# Mutations in a minibinder against a halobacterial polyketide cyclase/dehydrase

The starting design was a 77-residue minibinder that laid two helices against its target, a polyketide cyclase/dehydrase from Halobacteria. All structures and binding outcomes described here came from prediction, not from experiment.

Target sequence: MFDSGGCPSGSPAAGPNVFDDRLTPPGVPVVTMQEVTASRDVAADPESIRAGFEDMEAFMDAAGFDEVTVEGDRVTVERAIGLAELELTLEIVDSDDALTYEQVEGMFNEMTTTYRLDGADGETTITAQTQFELGGVIGAALDATLIKRQRTKELEDQLAYLEETATGT

Starting design: NNLTKKERKELRKDLKLVRVFIPMNKIEIKEDKAALKDPELGLSEEEKEEIKWYIARYKKYIKHLKKVEKALIKALQ

The two are predicted to dock like this:
């Protein structure tokens, strides 16, 4: 569930609220790449799962974005957050993985997401990994806890979509 | 007052981001509080403590983000 090395979720015996207050010094500028990984075992061949990437709008919709626009290799995603709006523009790039895209415009200094398929004989493990960096004074002032939780849910929902598309129905 | 054009642009980007993160934290707090009240989720005591940890962390982030927002607005004026 938690893949952050900065989260002490395994041992809160010493009072997690005090522990958390002491480990995140405010105002220190630290620029750190963050990483989220999600995986799912699917009872389908890799080729059936690859077909789930063909409808890029549906695939991105599965992550829970409010609006998705696909124009060739360029994808724009939007999420409404109260009165504010988060928008990312992504570009699908060539790679050895089943799918790779990068941010070309948005909230991150940089962001790359990859999806890898490993398997044969009706069994495939899908691994999604996103790496990102929050920049500026904001990235230094916050660890990425909220963003990592949201990115994890987004990836898990996309993997569930790939399973549903590949296995059935 | 003494901001270059590039520095002003970077501060406006930071301000826009802070204004997105504040409601993002508020939404997560609301959802986490709802999860603590939902008996159908069957949360273990450990899971409840983790959720309480997130809520406390997000509240501290909101306080810090509001201070940063205020400083950014002042710097841009």
């Amino acid at each position: 569930m938690f893949d952050s090395g900065g989260c002490p979720s395994g041992s809160p015996a010493a009072g997690p609220n005090v522990f958390d207050d002491r480990l995140t010094p405010p105002g220190v500028p630290v620029v750190t790449m963050q990483e989220v990984t999600a995986s799912r075992d699917v009872a389908a061949d890799p080729e059936s799962i690859r077909a789930g990437f063909e409808d890029m709008e549906a695939f991105m919709d599965a992550a829970g974005f409010d609006e998705v626009t696909v124009e060739g290799d360029r994808v724009t995603v939007e999420r409404a957050i109260g009165l504010a709006e988060l928008e990312l523009t992504l570009e699908i790039v060539d790679s050895d993985d089943a799918l790779t895209y990068e941010q070309v415009e948005g909230m991150f200094n940089e962001m790359t997401t990859t999806y890898r398929l490993d398997g044969a004989d009706g069994e495939t493990t899908i691994t999604a990994q996103t790496q990102f960096e929050l920049g500026g004074v904001i990235g230094a002032a916050l660890d990425a806890t909220l963003i990592k939780r949201q990115r994890t849910k987004e990836l898990e929902d996309q993997l569930a979509y790939l399973e549903e598309t590949a296995t059935g129905t | 007052n003494n901001l270059t054009k590039k520095e002003r642009k970077e501060l406006r980007k930071d301000l826009k981001l802070v204004r997105v993160f504040i409601p993002m934290n508020k939404i997560e707090i609301k959802e986490d509080k709802a999860a603590l009240k939902d008996p159908e989720l069957g949360l273990s005591e450990e899971e409840k403590e983790e959720i309480k940890w997130y809520i406390a962390r997000y509240k501290k982030y909101i306080k810090h983000l509001k201070k940063v927002e205020k400083a950014l607005i002042k710097a841009l004026q």

On binder helix 1, Asp14, Leu17, Val18 and Phe21 gathered around target Ile138, while Pro23, Met24 and Ile27 covered target Ile81. On helix 2, Tyr54, Tyr58, Tyr61 and His64 followed the target surface from Arg149 to Ala141. Binder Asp32 and Arg57 formed salt bridges with target Arg149 and Asp143, respectively. Each mutant was made from, and compared with, the best design so far.

## Y54E, R57S and Y61F

With Y54E, R57S and Y61F in place, predicted binding fell sharply, and the mutant could not be placed reliably on the target. Binder Tyr54 had rested on target Thr145 and Arg149, while Arg57 and Tyr61 had both bonded to target Asp143. Serine lacks arginine's charge and phenylalanine lacks tyrosine's hydroxyl, so helix 2 may have lost several supports at once. The starting design was kept.

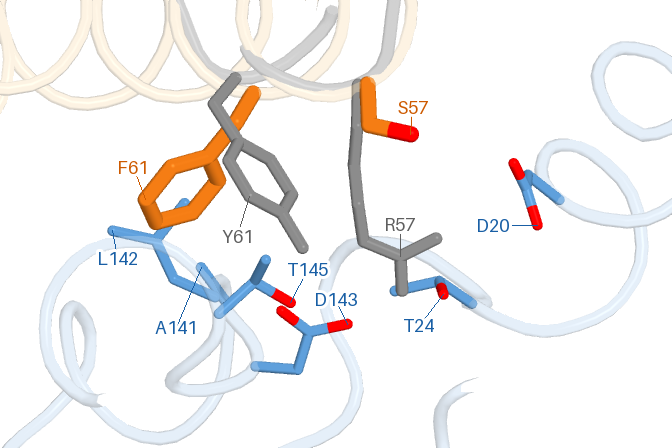
Y61F and R57S laid onto the earlier pose near target Asp143 and Thr145, with old side chains gray, new ones orange and target residues blue. Throughout, dashed lines are the polar contacts of just the one model drawn; the text counts only contacts that most of the models share.

## R19K and E28R

Following R19K and E28R, the complex showed impaired predicted binding, and both mutations were discarded. Binder position 19 had no steady target contact with either residue. Arg28 still touched target Leu146, but lacked the hydrogen bond that Glu28 had made to target Gln150 and brought a positive charge close to target Arg149. Repulsion was a plausible cause, although E28R was not tested alone.

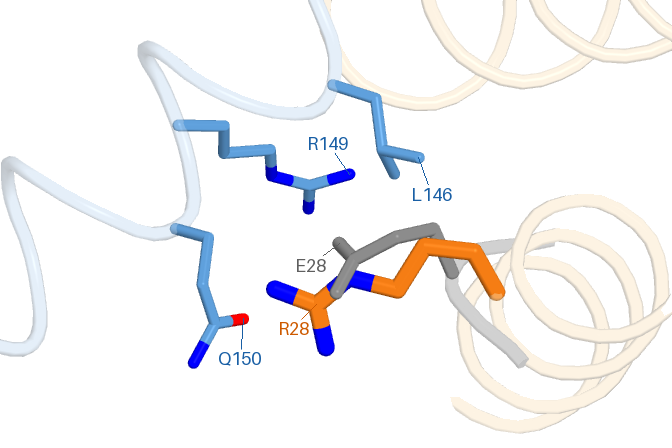
E28R beside target Leu146, Arg149 and Gln150.

## Y61K

The sequence containing Y61K was predicted to bind more tightly and became the best design so far. Binder Tyr61 had leaned on target Leu142 and hydrogen-bonded to Asp143. In a shifted pose, Lys61 lay against target Ala141 and Asp143 and hydrogen-bonded to the backbone of Ala140. A flexible side chain ending in a hydrogen-bond donor probably suited the exposed backbone there.

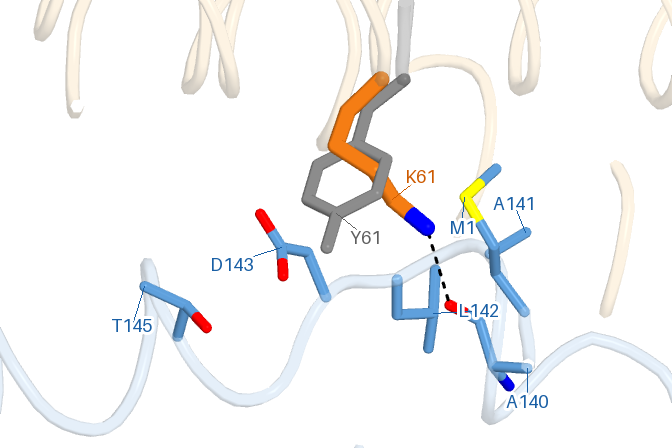
Y61K near target Ala140, Ala141, Leu142 and Asp143.

## V18A, F21N and K61D

With V18A, F21N and K61D in place, predicted binding dropped steeply, and the mutant was set aside. Binder position 18 only grazed target Ile138 before and after. Phe21 had nestled among target Met107, Leu142 and Ile147, whereas the smaller, polar Asn21 scarcely reached Met107 and Ile147. The pose moved, and Asp61 touched target Leu142 without lysine's backbone bond. Uncovering the hydrophobic patch was a likely cost, though it was not isolated.

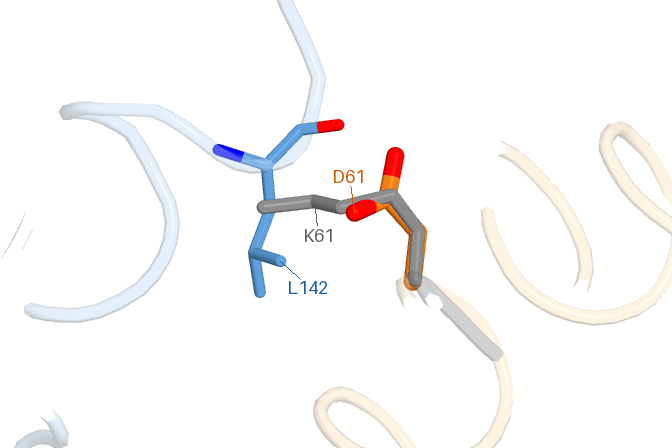
K61D beside target Leu142, with the old binder laid onto the new pose.

## D14F and H64F

Following D14F and H64F, the modelled complex showed weaker binding, so neither was retained. Binder Phe14 spread over target Val137, Ile138 and Ala141, where Asp14 had touched only Ile138, and Phe64 met Ala141 as His64 had. However, the pose shifted: binder Leu17 left Ile138, and Lys61 moved its backbone bond from target Ala140 to Ala141. The added hydrophobic bulk may have displaced existing contacts.

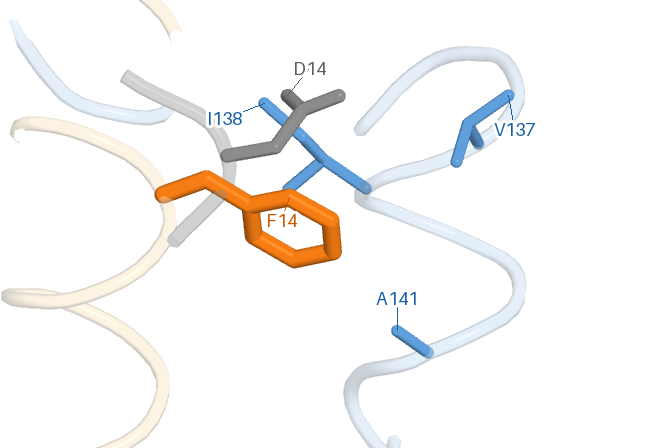
D14F against target Val137, Ile138 and Ala141.

## V20A and D32M

The sequence containing V20A and D32M was predicted to bind far more loosely, found no dependable pose and was dropped. Binder Val20 had contacted target Ile81 and Leu86, and Asp32 had paired with target Arg149. Alanine offers less hydrophobic surface and methionine cannot form a salt bridge, so either loss, or both, could have been responsible.

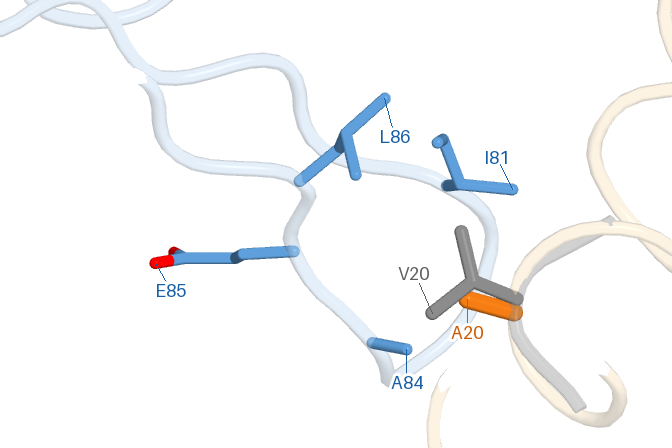
V20A laid onto the earlier pose near target Ile81, Ala84 and Leu86.

## M24I and K61D

With M24I and K61D in place, predicted binding stayed about level, and the Y61K design was retained. Binder Ile24 kept methionine's contacts with target Ile81 and Leu146 but not Gln150. Asp61 again touched target Leu142 and made no backbone bond. Unless M24I compensated for it, K61D cost little, which pointed toward F21N or V18A in the earlier triple mutant.

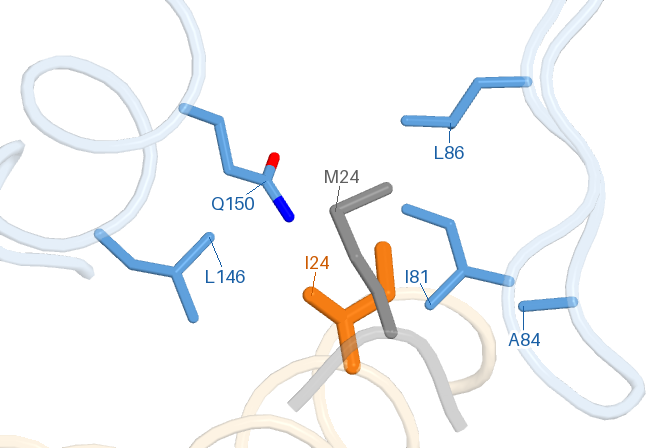
M24I among target Ile81, Leu86, Leu146 and Gln150.

## P23G and R57N

Following P23G and R57N, the complex showed reduced predicted binding, and the pair was not kept. Binder Gly23 only brushed target Ile81, on which Pro23 had rested. Asn57 made no lasting contact, giving up arginine's salt bridge to target Asp143 and hydrogen bond to Thr145. Both replacements reached less far toward the target, which may explain the decline and the altered pose.

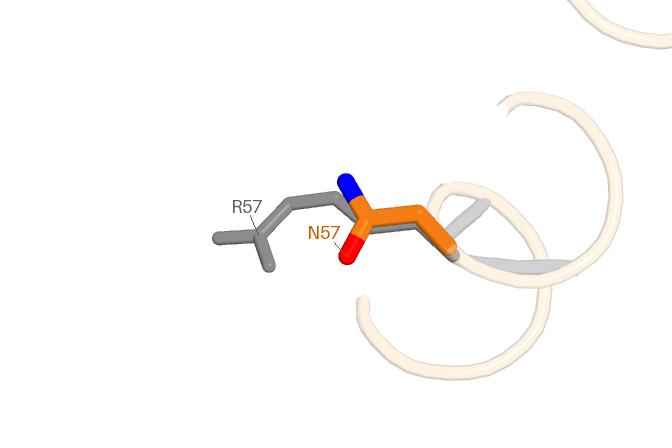
R57N with the old binder laid onto the new pose, where no target residue was close enough to draw.

## L17Y and M24Y

The sequence containing L17Y and M24Y had tighter predicted binding and became the best design so far. Binder Leu17 had touched target Met107, Ile138 and Leu142; in a new pose, Tyr17 lay against Leu86, Gly106 and Met107 and hydrogen-bonded to the Met107 backbone. Binder Tyr24 kept methionine's contacts with target Ile81 and Gln150 and exchanged Leu146 for Arg79. Binder Lys13 also gained a salt bridge to target Glu105 and a bond to the Gly106 backbone. Tyrosine, with both a ring and a hydroxyl, probably suited these partly polar margins, though the two contributions were not separated.

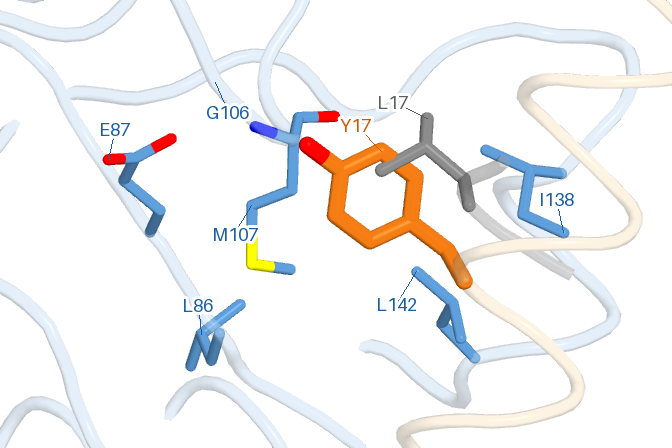
L17Y near target Leu86, Gly106, Met107 and Ile138.

## E28D and A56K

With E28D and A56K in place, predicted binding rose, and both were carried forward. Binder Glu28, which by then formed salt bridges with target Arg79 and Lys153, gave way to an aspartate that hydrogen-bonded to target Gln150. Binder Asn25 gained a bond to Gln150 as well, while position 56 remained without a steady partner. The contacts did not clearly explain why losing salt bridges accompanied an improvement.

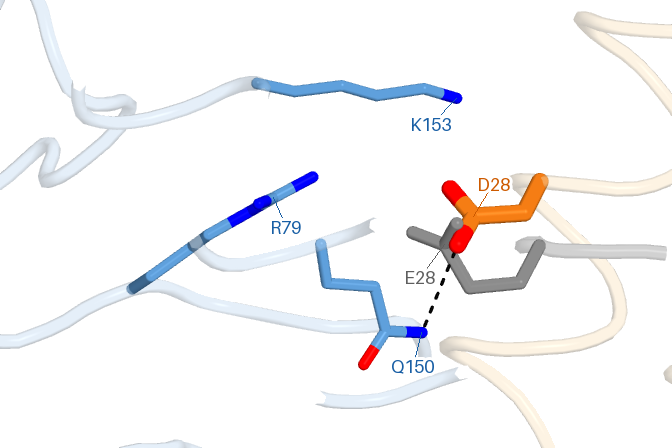
E28D near target Arg79, Gln150 and Lys153.

## P23I

Following P23I, the complex showed severely impaired predicted binding, and the mutation was rejected. Binder Pro23 had sat against target Ile81, but the mutant had no trustworthy pose from which to read new contacts. Replacing proline can alter the local backbone as well as the packing; the cause here remained unresolved.

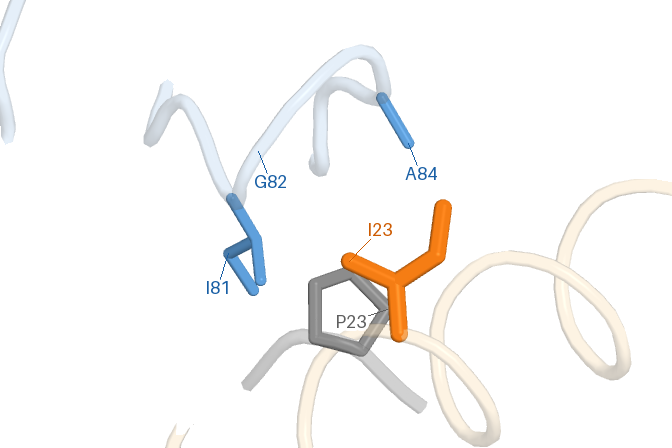
P23I near target Ile81, Gly82 and Ala84.

## R57Y and K61W

The sequence containing R57Y and K61W was expected to bind much more loosely and was not pursued. Binder Tyr57 hydrogen-bonded to target Asp143 but lacked arginine's salt bridge and its contact with Thr145. Trp61 covered target Leu142, Asp143 and Leu146 without the bond Lys61 had made to the Ala141 backbone. Removing both positive charges beside Asp143, or crowding the site with large rings, may have outweighed the added packing.

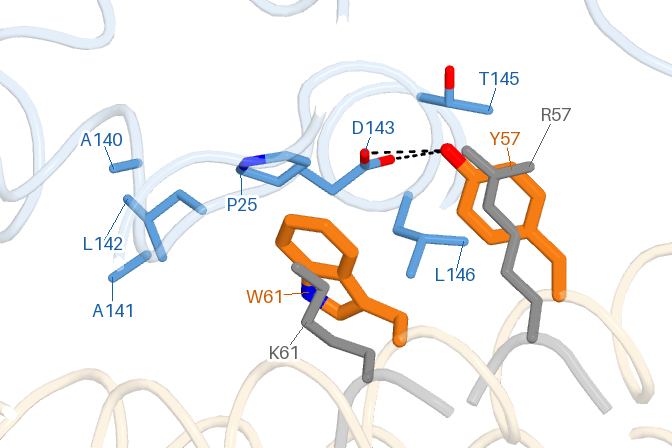
R57Y and K61W around target Ala141, Leu142, Asp143 and Leu146.

## Y24F, E31Y and H64L

With Y24F, E31Y and H64L in place, predicted binding fell heavily, and all three were discarded. Binder Phe24 touched target Arg79, Ala80, Ile81 and Leu86 in a shifted pose, but lost tyrosine's hydrogen bond to Arg79 and its contact with Gln150. Binder Glu31 had merely skimmed target Lys153, and Tyr31 found no regular partner. Leu64 met target Ala141 as histidine had. The missing hydroxyl was one possible cause, not tested separately.

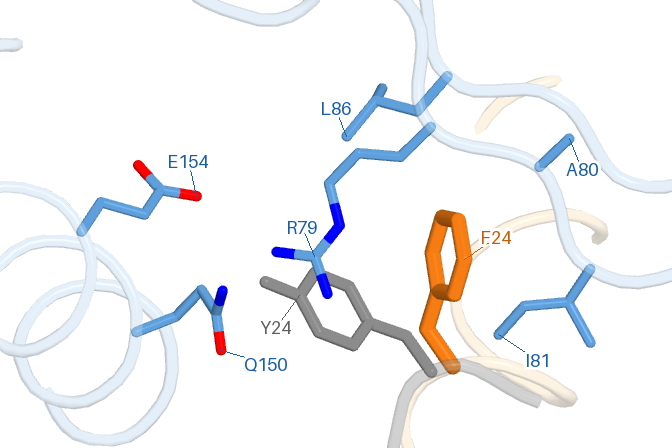
Y24F among target Arg79, Ala80, Ile81, Leu86 and Gln150.

## R19E and D28N

Following R19E and D28N, the complex showed poorer predicted binding, and neither was adopted. Binder Arg19 had only glanced off target Ala84, and Glu19 made no steady contact. Asn28 lost aspartate's hydrogen bond to target Gln150. As with E28R, the result was consistent with a preference for an acid near this basic part of the target, but position 19 had changed both times.

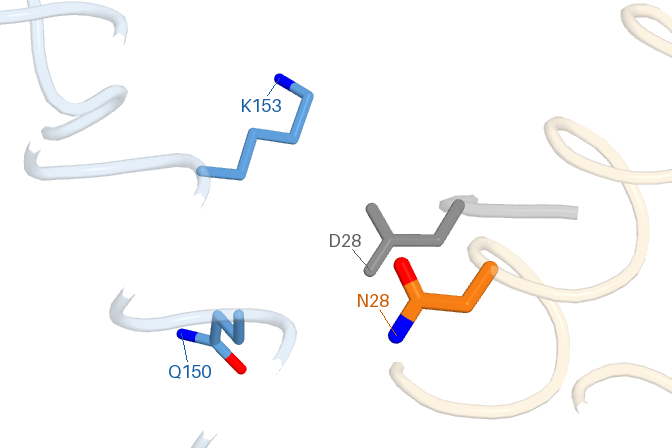
D28N near target Gln150 and Lys153.

## V18A, P23I and K61H

The sequence containing V18A, P23I and K61H was predicted to bind more tightly and became the best design so far. Binder Ala18, like valine, hardly touched target Ile138. The pose shifted, and Ile23 rested on target Ala84 instead of proline's partner, Ile81. His61 kept the bond to the target Ala141 backbone, added one to the Asp143 backbone and gained contact with Leu142, plausibly because its compact polar ring could both pack and bond. P23I had been very damaging alone, so its effect evidently depended on the accompanying mutations.

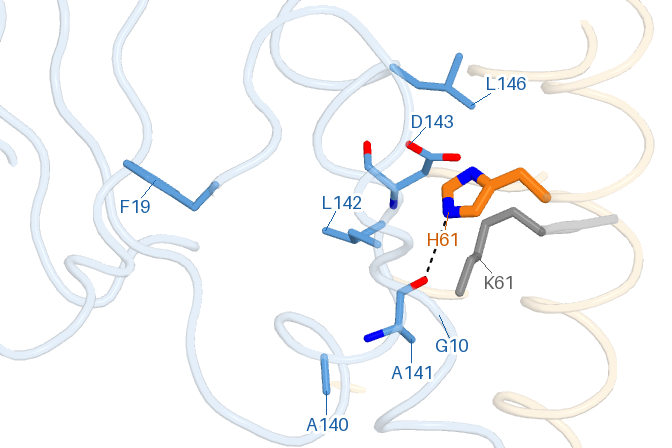
K61H among target Ala141, Leu142, Asp143 and Leu146.

## Y54G

With Y54G in place, predicted binding fell markedly, and Tyr54 was kept. This binder tyrosine had lain across target Leu146 and Arg149, whereas glycine held no contact. The pose changed, and binder Val20 and Ile23 left target Ala84. This single mutation showed that position 54 mattered, probably through the ring's packing, although glycine may also have loosened helix 2.

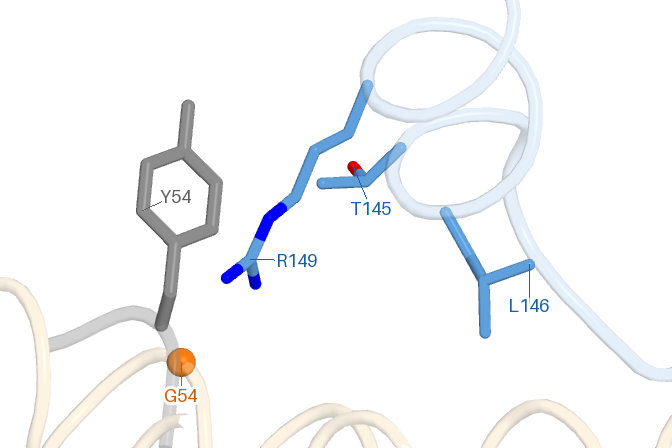
Y54G near target Thr145, Leu146 and Arg149.

## The final design and what the target favors

The best design overall carried L17Y, V18A, P23I, M24Y, E28D, A56K and Y61H (by way of lysine). Its predicted binding was far better than that of the starting design, and its interface was modelled with confidence.

Final design: NNLTKKERKELRKDLKYARVFIIYNKIDIKEDKAALKDPELGLSEEEKEEIKWYIKRYKKHIKHLKKVEKALIKALQ

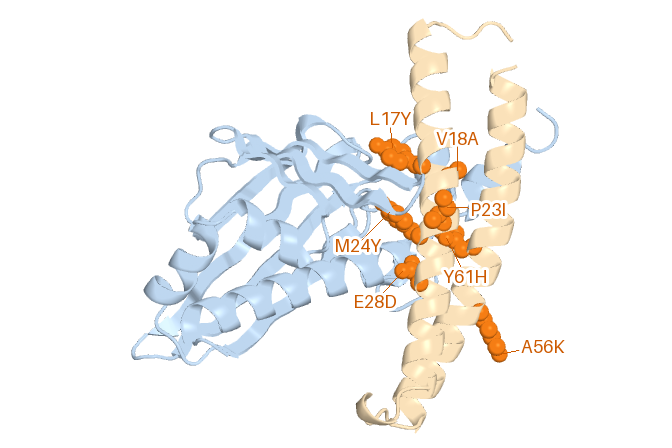
The final complex, with the target pale blue, the binder pale orange and side chains that differ from the start shown as orange spheres.

On binder helix 1, the predictions favored hydrophobic cover with polar edges: Phe21 over target Met107, Leu142 and Ile147, Val20 and Ile23 on target Ala84, and tyrosines at 17 and 24 that packed while bonding to the backbones of target Met107 and Arg79. Binder Asp14 bonded to the backbone of target Val137 and Ile138, and Asp32 paired with target Arg149. An acid also appeared preferable at binder position 28, although Asp28 held no steady contact in the final pose.

On helix 2, the predictions favored tyrosine at 54 across target Leu146 and Arg149, arginine at 57 opposite target Asp143, and a side chain at 61, histidine or lysine, able to donate hydrogen bonds to the target backbone around Ala141.

They argued against stripping the side chain from binder position 54 and against introducing Ile23 on its own. Less certainly, because these changes came in combinations, they disfavored shrinking binder Val20 or Phe21, removing the charge from Asp32 or Arg57, placing a positive charge beside target Arg149, and exchanging polar interface residues for purely hydrophobic ones.